The target is a winged helix-turn-helix transcriptional regulator from Peribacillus faecalis, or possibly one domain of it, with the sequence: MKDKDFADAASLFKALSDPTRVKIAYLLTIKEQCVCDVAEVAEVSTATASHHLRLLRDIGIASYRKRGKQAFYCIMDETIKQLLNLTIEEKVGEQR

The starting binder is a nanobody (VHH), with the sequence: QVQLVESGGGLVQPGGSLRLSCAASGFTGYNNILGWFRQDPGKEREFVAALDSRSGKAAYADSVKGRFTISRDNAKNTLYLQMNNPKPEDTAVYYCARLGGGLNPTDPDYVDYWGQGTQVTVSS

The predicted pose of the binder on its target:
Amino acid sequence: MKDKDFADAASLFKALSDPTRVKIAYLLTIKEQCVCDVAEVAEVSTATASHHLRLLRDIGIASYRKRGKQAFYCIMDETIKQLLNLTIEEKVGEQR
Amino acid sequence: QVQLVESGGGLVQPGGSLRLSCAASGFTGYNNILGWFRQDPGKEREFVAALDSRSGKAAYADSVKGRFTISRDNAKNTLYLQMNNPKPEDTAVYYCARLGGGLNPTDPDYVDYWGQGTQVTVSS
């Protein structure tokens, strides 16, 4: 176990500490999307969506692909997908 | 600020060796997949090798397996391509790349950052 592993994990959690950015990240686990589609579904401006998408890309959480004139983003990392699903979806076995 | 700066290109004899370096800066965070692509004039960029910083796993194009080795010096944040036993067909501009996908992308459309390139020429 290395100090770098803890720093990487901390970076992941810091990136997901913003409600808008977490919502965008969750959408990217479902399917590949362009900036406009992300903005529409997340109900934010395209500038806001672009800011969060670039941040997720630069830190290594989201994948980026250019197709013609458009940029597309997705999340393919299974660890990140599992983390988001665990925290966003209601879990069987939790008692109130 | 994200930067990829290649160095170490030049002329090499067949059967010799050459080491390419890529200084990577501005990459903070969860994961970095760094790799090398190469390009002949008039052709698309071709995958050479990639290294996943989290797992340490490397992938290579079939054409270079057993001859080229990708590695990284984490202290210097530098990616290397050791080119042993180069052949004339390895002549190309070599680009350092940050891959936005998982290991084994062969499609340059998955690269989100490119370096400027360094020329490698293997004399015939």

The site spans helical residues of the target, including Leu12, Arg57 to Ile59 and Ile80, the strand from Ser63 to Lys66, and neighbouring loops. Numbering is sequential along each chain and follows no antibody scheme. The binder's CDR1 initially sets Tyr30 against Leu12, Ile61 and Ile80, while CDR3 reaches Arg57, Asp58 and the strand. All structures and binding effects described here are computed, and none is measured. Each mutant is built on, and compared with, the best design so far, called the baseline.

G100Q, in CDR3, is predicted to weaken binding. The backbone of Gly100 hydrogen-bonds to the target's Ser63, whereas the glutamine mutant cannot be placed on the target with confidence. The loop may need glycine's small size or conformational freedom to approach the strand.

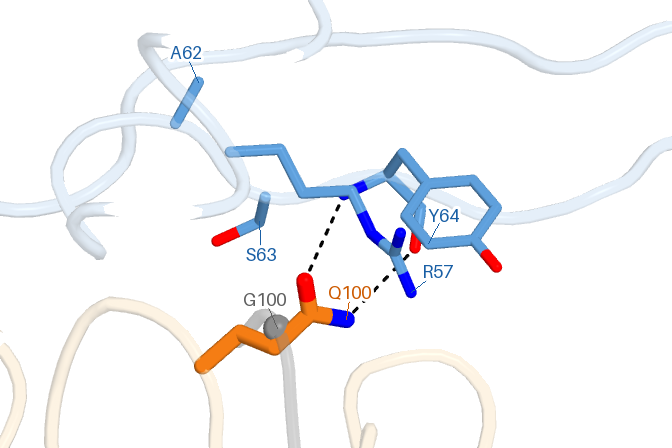
G100Q is shown near the target's Arg57, Ala62, Ser63 and Tyr64, with the old side chain gray, the new one orange and target residues blue. The close-ups each come from a single predicted structure, whose polar contacts are dashed; some don't hold up in repeat predictions, and the text doesn't count them.

L103V, also in CDR3, scores above the baseline and replaces it. Leu103 has no persistent contact, while valine grazes the target's Ser63 and Met76. Elsewhere, the binder's Val2 comes to rest on Asp58 and its Tyr113 on Arg57, although Asn31 loses a backbone hydrogen bond to Ile59. A shorter nonpolar side chain may let the whole binder settle more favorably.

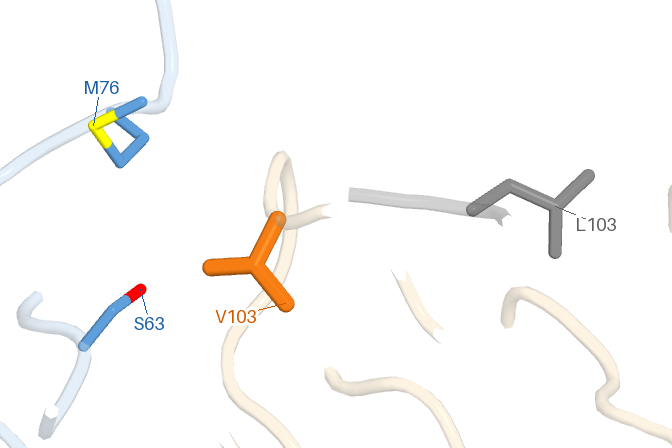
L103V is shown beside the target's Ser63 and Met76, with the old binder laid onto the new pose.

For Y110I, the predicted effect is strongly negative. Tyr110 of CDR3 lies against the target's Arg65 and hydrogen-bonds to it, and with isoleucine no reliable pose emerges. An aromatic ring offers arginine a flat face and the possibility of a cation–π interaction, which a branched aliphatic group probably cannot replace.

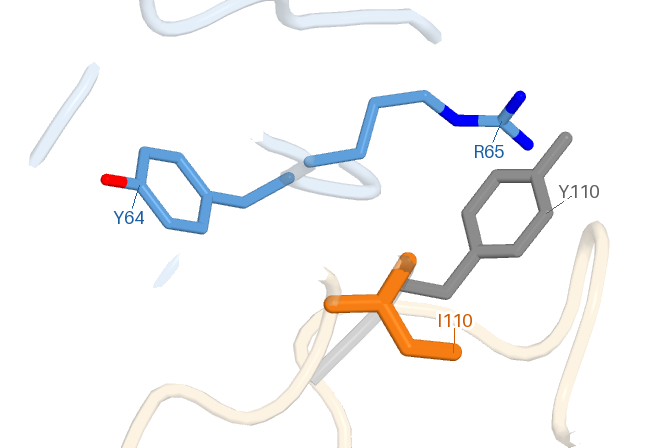
Y110I is shown with the target's Tyr64 and Arg65.

G29I, in CDR1, is far inferior by the score. Gly29 only brushes the target's Asp8 and Ile59, yet isoleucine leaves the binding mode uncertain. Such light contacts do not account for the loss, and a bulky residue may instead distort the loop next to Tyr30.

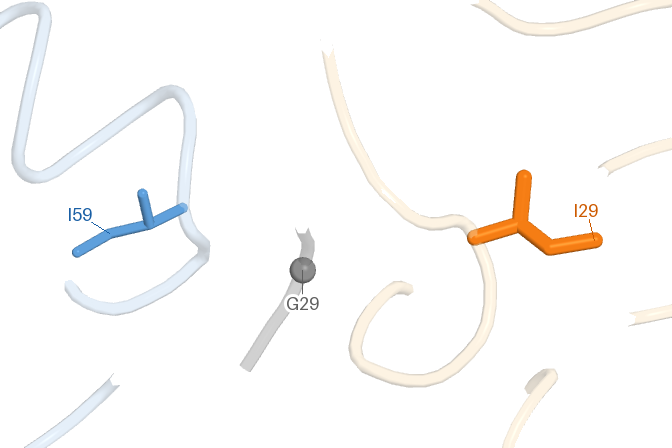
G29I is shown near the target's Ile59, with the mutant laid onto the earlier design's pose.

The double mutant Y30Q and Y113W scores far below the baseline. Tyr30 packs against the target's Leu12 and Ile80 and shares a backbone hydrogen bond with Ile59, while Tyr113 of CDR3 both rests on and hydrogen-bonds to Arg57 and Asp58. The mutant has no dependable pose. Glutamine removes a ring from a hydrophobic patch and tryptophan trades a hydroxyl for bulk, but their effects cannot be separated.

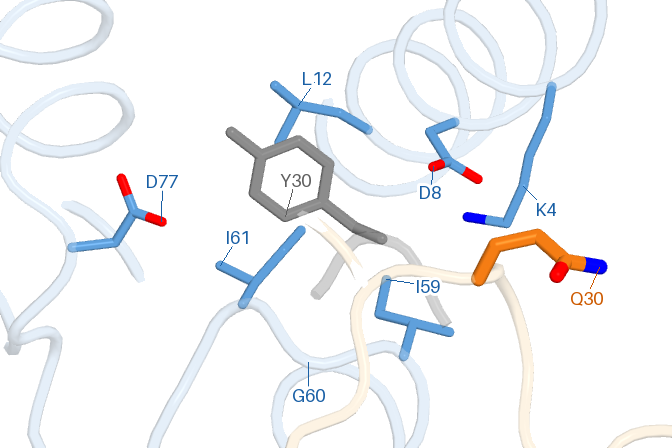
Y30Q is shown among target residues including Asp8, Leu12, Ile59, Ile61 and Asp77, with the mutant laid onto the earlier design's pose.

T28K leaves the score essentially unchanged, and the baseline stands. Thr28 of CDR1 skims the target's Asp8, Ser11 and Ile59, whereas lysine reaches only Ile59. The lost contacts appear dispensable, and the added charge finds no partner.

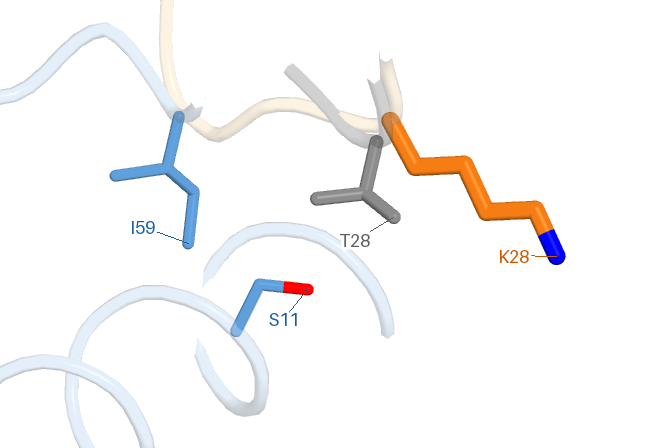
T28K is shown with the target's Ser11 and Ile59.

Y113D is predicted to weaken binding. The tyrosine's packing and hydrogen bonds at the target's Arg57 and Asp58 give way to an unresolved pose. Aspartate might in principle pair with the arginine, but it is short, lacks a ring and brings a like charge toward Asp58, so it is probably a poor match for this mixed surface.

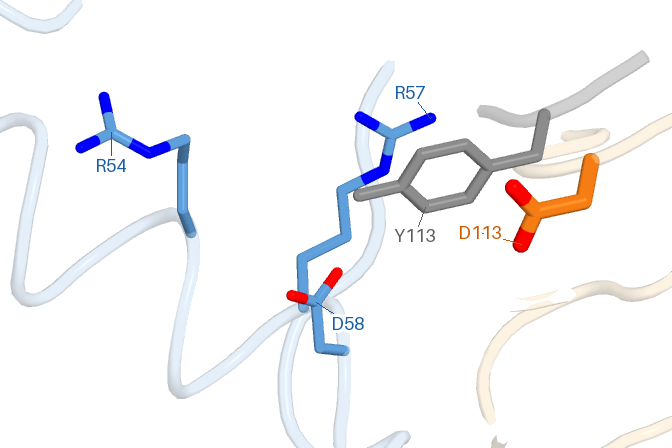
Y113D is shown with the target's Arg54, Arg57 and Asp58.

With D52E, in CDR2, the predicted effect is positive, and the change is carried forward. Neither aspartate nor the slightly longer glutamate makes lasting contact with the target, so the contacts do not explain the gain.

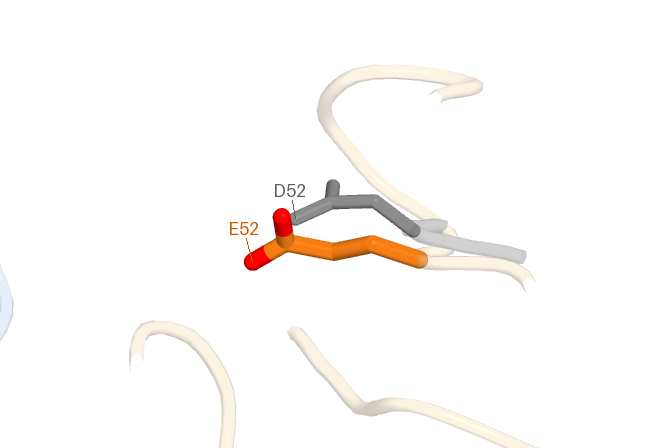
D52E is shown with no target residue close enough to be drawn.

N31H is superior by the score and joins the baseline. Asn31 of CDR1 now only grazes the target's Ile59 and Gly60. Histidine packs against Asp77 and hydrogen-bonds to it, while its backbone pairs with that of Gly60. The imidazole ring offers both a flat surface and a donor for the carboxylate, which may hold the main chain in place as well.

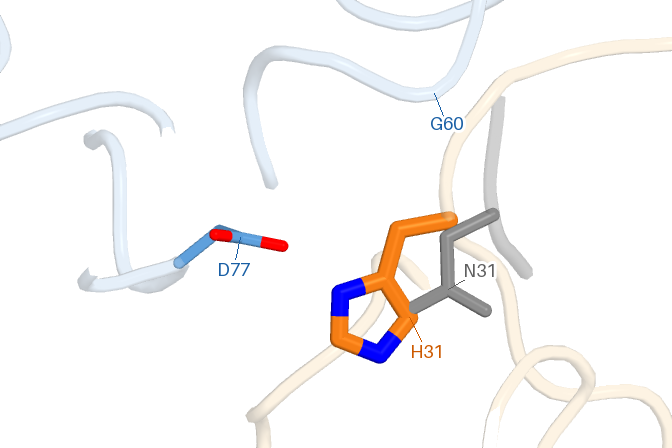
N31H is shown with the target's Gly60 and Asp77.

Together, R98K and V103T score below the baseline. Arg98 of CDR3 hydrogen-bonds to the backbone of the target's Arg57 and Asp58 and leans on Asp58, but lysine keeps only the bond to Arg57. Threonine retains valine's light touch on Ser63 and Met76, and the binder's His31 loses its backbone bond to Gly60. Arginine's broad guanidinium group may bridge adjacent carbonyls better than an amine, although this mutant cannot assign the loss to either change.

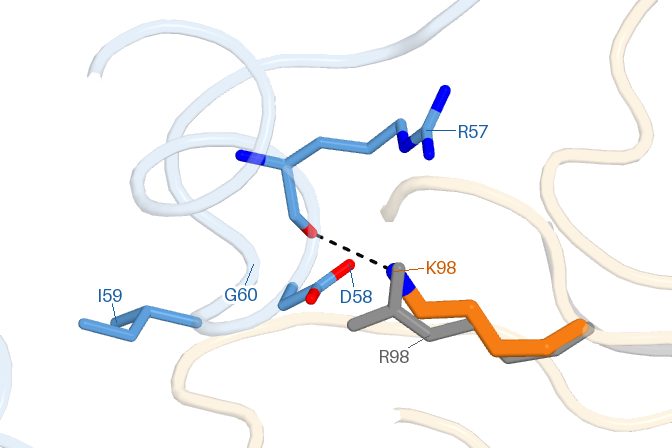
R98K is shown with the target's Arg57, Asp58, Ile59 and Gly60.

R54S is predicted to weaken binding greatly. In the baseline, the binder's Arg54 reaches from CDR2 to form a salt bridge with the target's Asp8, while serine, short and uncharged, makes no stable contact. The bond from His31 to Gly60 and the packing of Tyr113 on Asp58 also disappear, suggesting that the salt bridge steadies the wider interface.

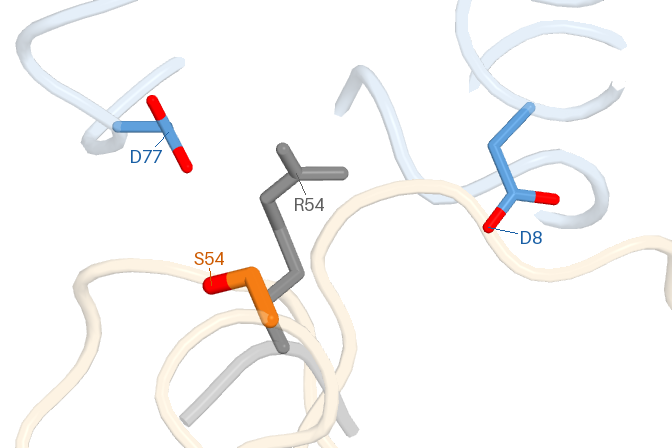
R54S is shown with the target's Asp8 and Asp77.

The predicted effect of T28S is negative. Thr28 has no consistent contact in this baseline, and serine merely brushes the target's Asp58 and Ile59, but His31 again loses its backbone bond to Gly60. The cost may therefore arise indirectly, through the shape of CDR1.

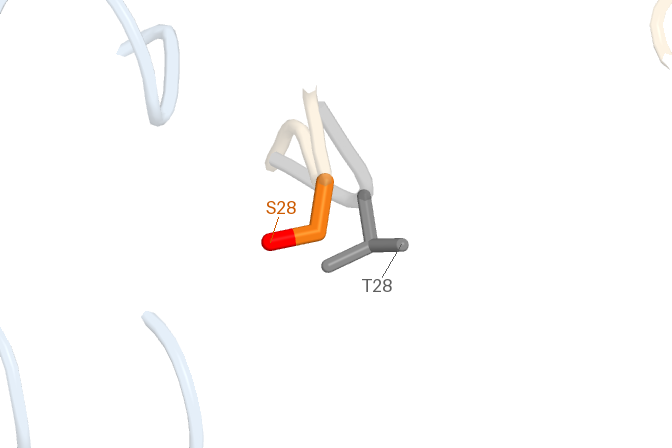
T28S is shown with no target residue near enough to appear.

V103T, taken alone, is inferior by the score. Both side chains lightly meet the target's Ser63 and Met76, yet the mutant loses the backbone hydrogen bonds from the binder's His31 to Gly60 and from its Gly101 to Ser63. Since threonine resembles valine in shape, polarity is the likely cause. This change could also account for the loss in the earlier double mutant, leaving the cost of R98K unknown.

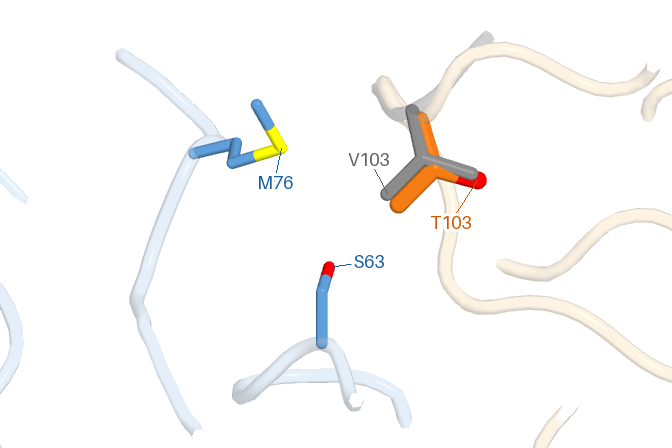
V103T is shown beside the target's Ser63 and Met76.

N32Y in CDR1, combined with K57S in CDR2, is predicted to strengthen binding, and both changes enter the baseline. Neither position engages the target steadily before or after. The contacts offer no explanation, and neither change can be credited individually.

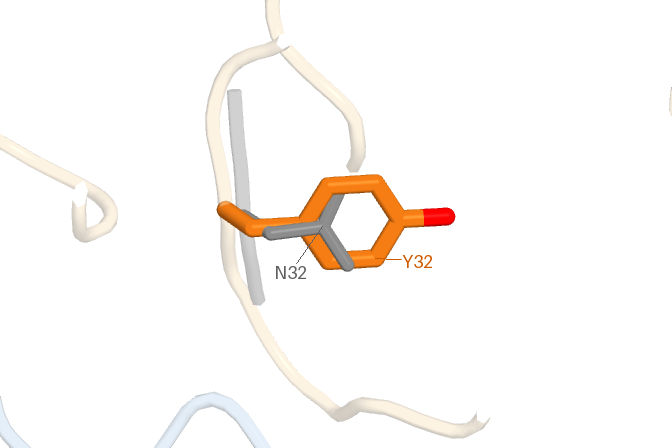
N32Y is shown without target residues, as none lies close enough.

V103E scores far below the baseline. Where valine only grazes the target, glutamate packs against Ser63, hydrogen-bonds to it and forms a salt bridge with Arg65. However, backbone hydrogen bonds are lost from the binder's His31 to Gly60, Gly101 to Ser63 and Asp109 to Lys66. The new side-chain interactions seem to come at the expense of main-chain fit, consistent with a preference for a small nonpolar residue here.

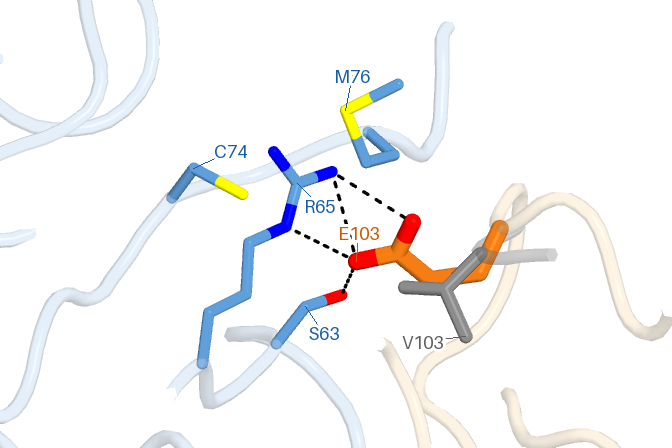
V103E is shown with the target's Ser63, Arg65, Cys74 and Met76.

For D109H, in CDR3, the predicted effect is negative. Histidine preserves the backbone hydrogen bond with the target's Lys66 but loses the aspartate's packing against that residue. An acidic side chain plausibly suits this basic stretch of strand better, even without a defined salt bridge.

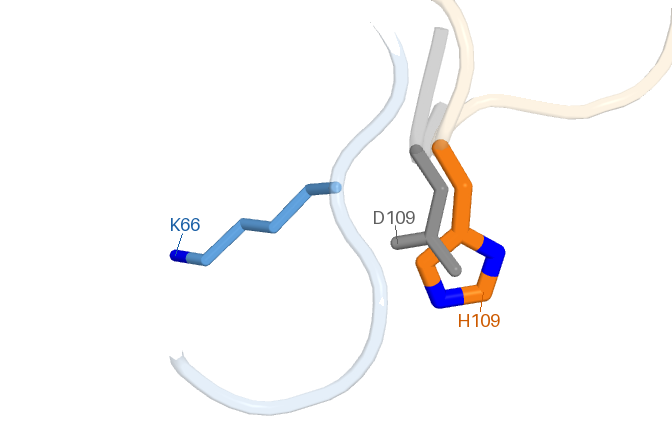
D109H is shown with the target's Lys66.

The pair H31N and R54K is far inferior by the score. Asparagine gives up the histidine's hydrogen bonds to the target's Gly60 and Asp77, only skimming those residues and Ile59. Lysine keeps the positive charge at binder position 54 but not the salt bridge to Asp8. Both losses agree with the earlier single changes at these positions, although their shares here are unknown.

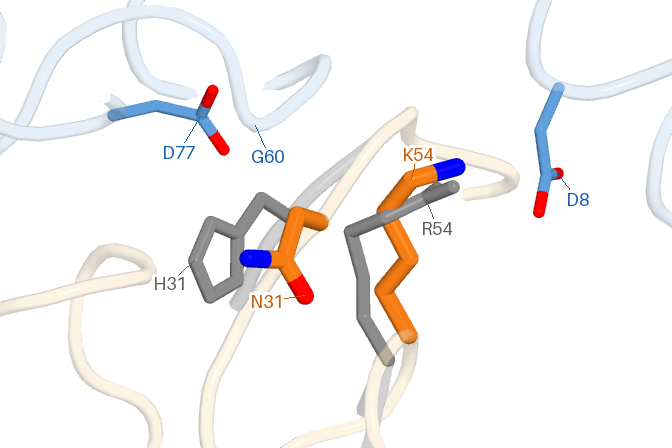
H31N and R54K are shown with the target's Asp8, Gly60 and Asp77.

T28V scores about level with the baseline and is not adopted. Threonine here brushes the target's Asp58 and Ile59, and valine only Asp58. The threonine hydroxyl thus appears to add little at this edge of the interface.

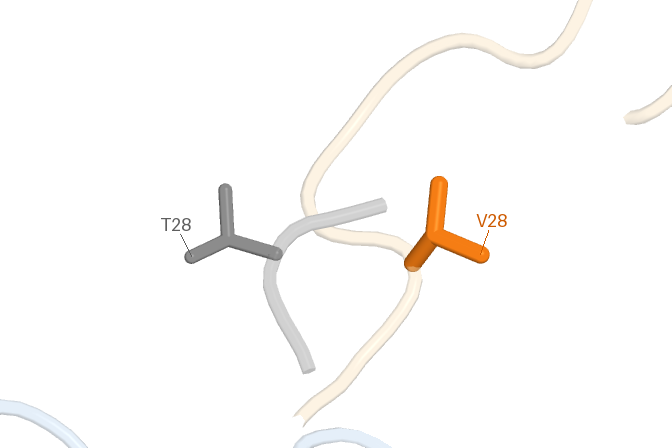
T28V is shown with the old binder laid onto the new pose and no target residue close enough to be drawn.

The best design overall carries N31H, N32Y, D52E, K57S and L103V. It scores far above the starting nanobody, its interface is predicted with confidence, and its sequence is: QVQLVESGGGLVQPGGSLRLSCAASGFTGYHYILGWFRQDPGKEREFVAALESRSGSAAYADSVKGRFTISRDNAKNTLYLQMNNPKPEDTAVYYCARLGGGVNPTDPDYVDYWGQGTQVTVSS

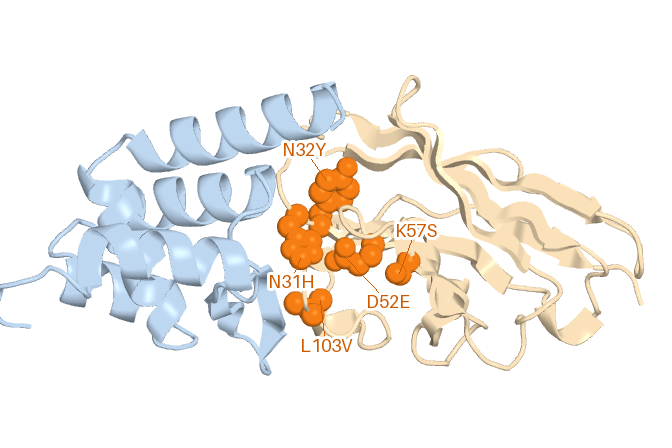
The whole final complex is shown with the target pale blue, the binder pale orange and the side chains that differ from the start as orange spheres.

On the CDR1 and CDR2 side of the interface, the predictions favor a histidine at binder position 31, bonded to the target's Asp77 and Gly60, and an arginine at 54 that reaches Asp8. Between these contacts and the helices, Tyr30 covers Asp8, Leu12 and Ile80 and pairs with the backbone of Ile59, although its ring is never tested alone. In CDR3, they favor tyrosine at 110 against Arg65, tyrosine at 113 against Arg57 and Asp58, aspartate at 109 beside Lys66, and a small nonpolar valine at 103. The modelled interface also includes Arg98 on the backbone of Arg57 and Asp58, Asp112 on Arg57 and Tyr64, and Gly101 on Ser63. Glu52 and the Tyr32 and Ser57 pair are favored without an evident contact.

The predictions argue against adding bulk at the binder's Gly29 or Gly100, removing the rings at 110 or 113, placing a polar residue at 103, or shortening Thr28 to serine, though lysine and valine are tolerated there. Above all, they favor side chains that preserve the backbone hydrogen bonds to the target's Gly60, Ser63 and Lys66, since even a new salt bridge does not appear to compensate for their loss.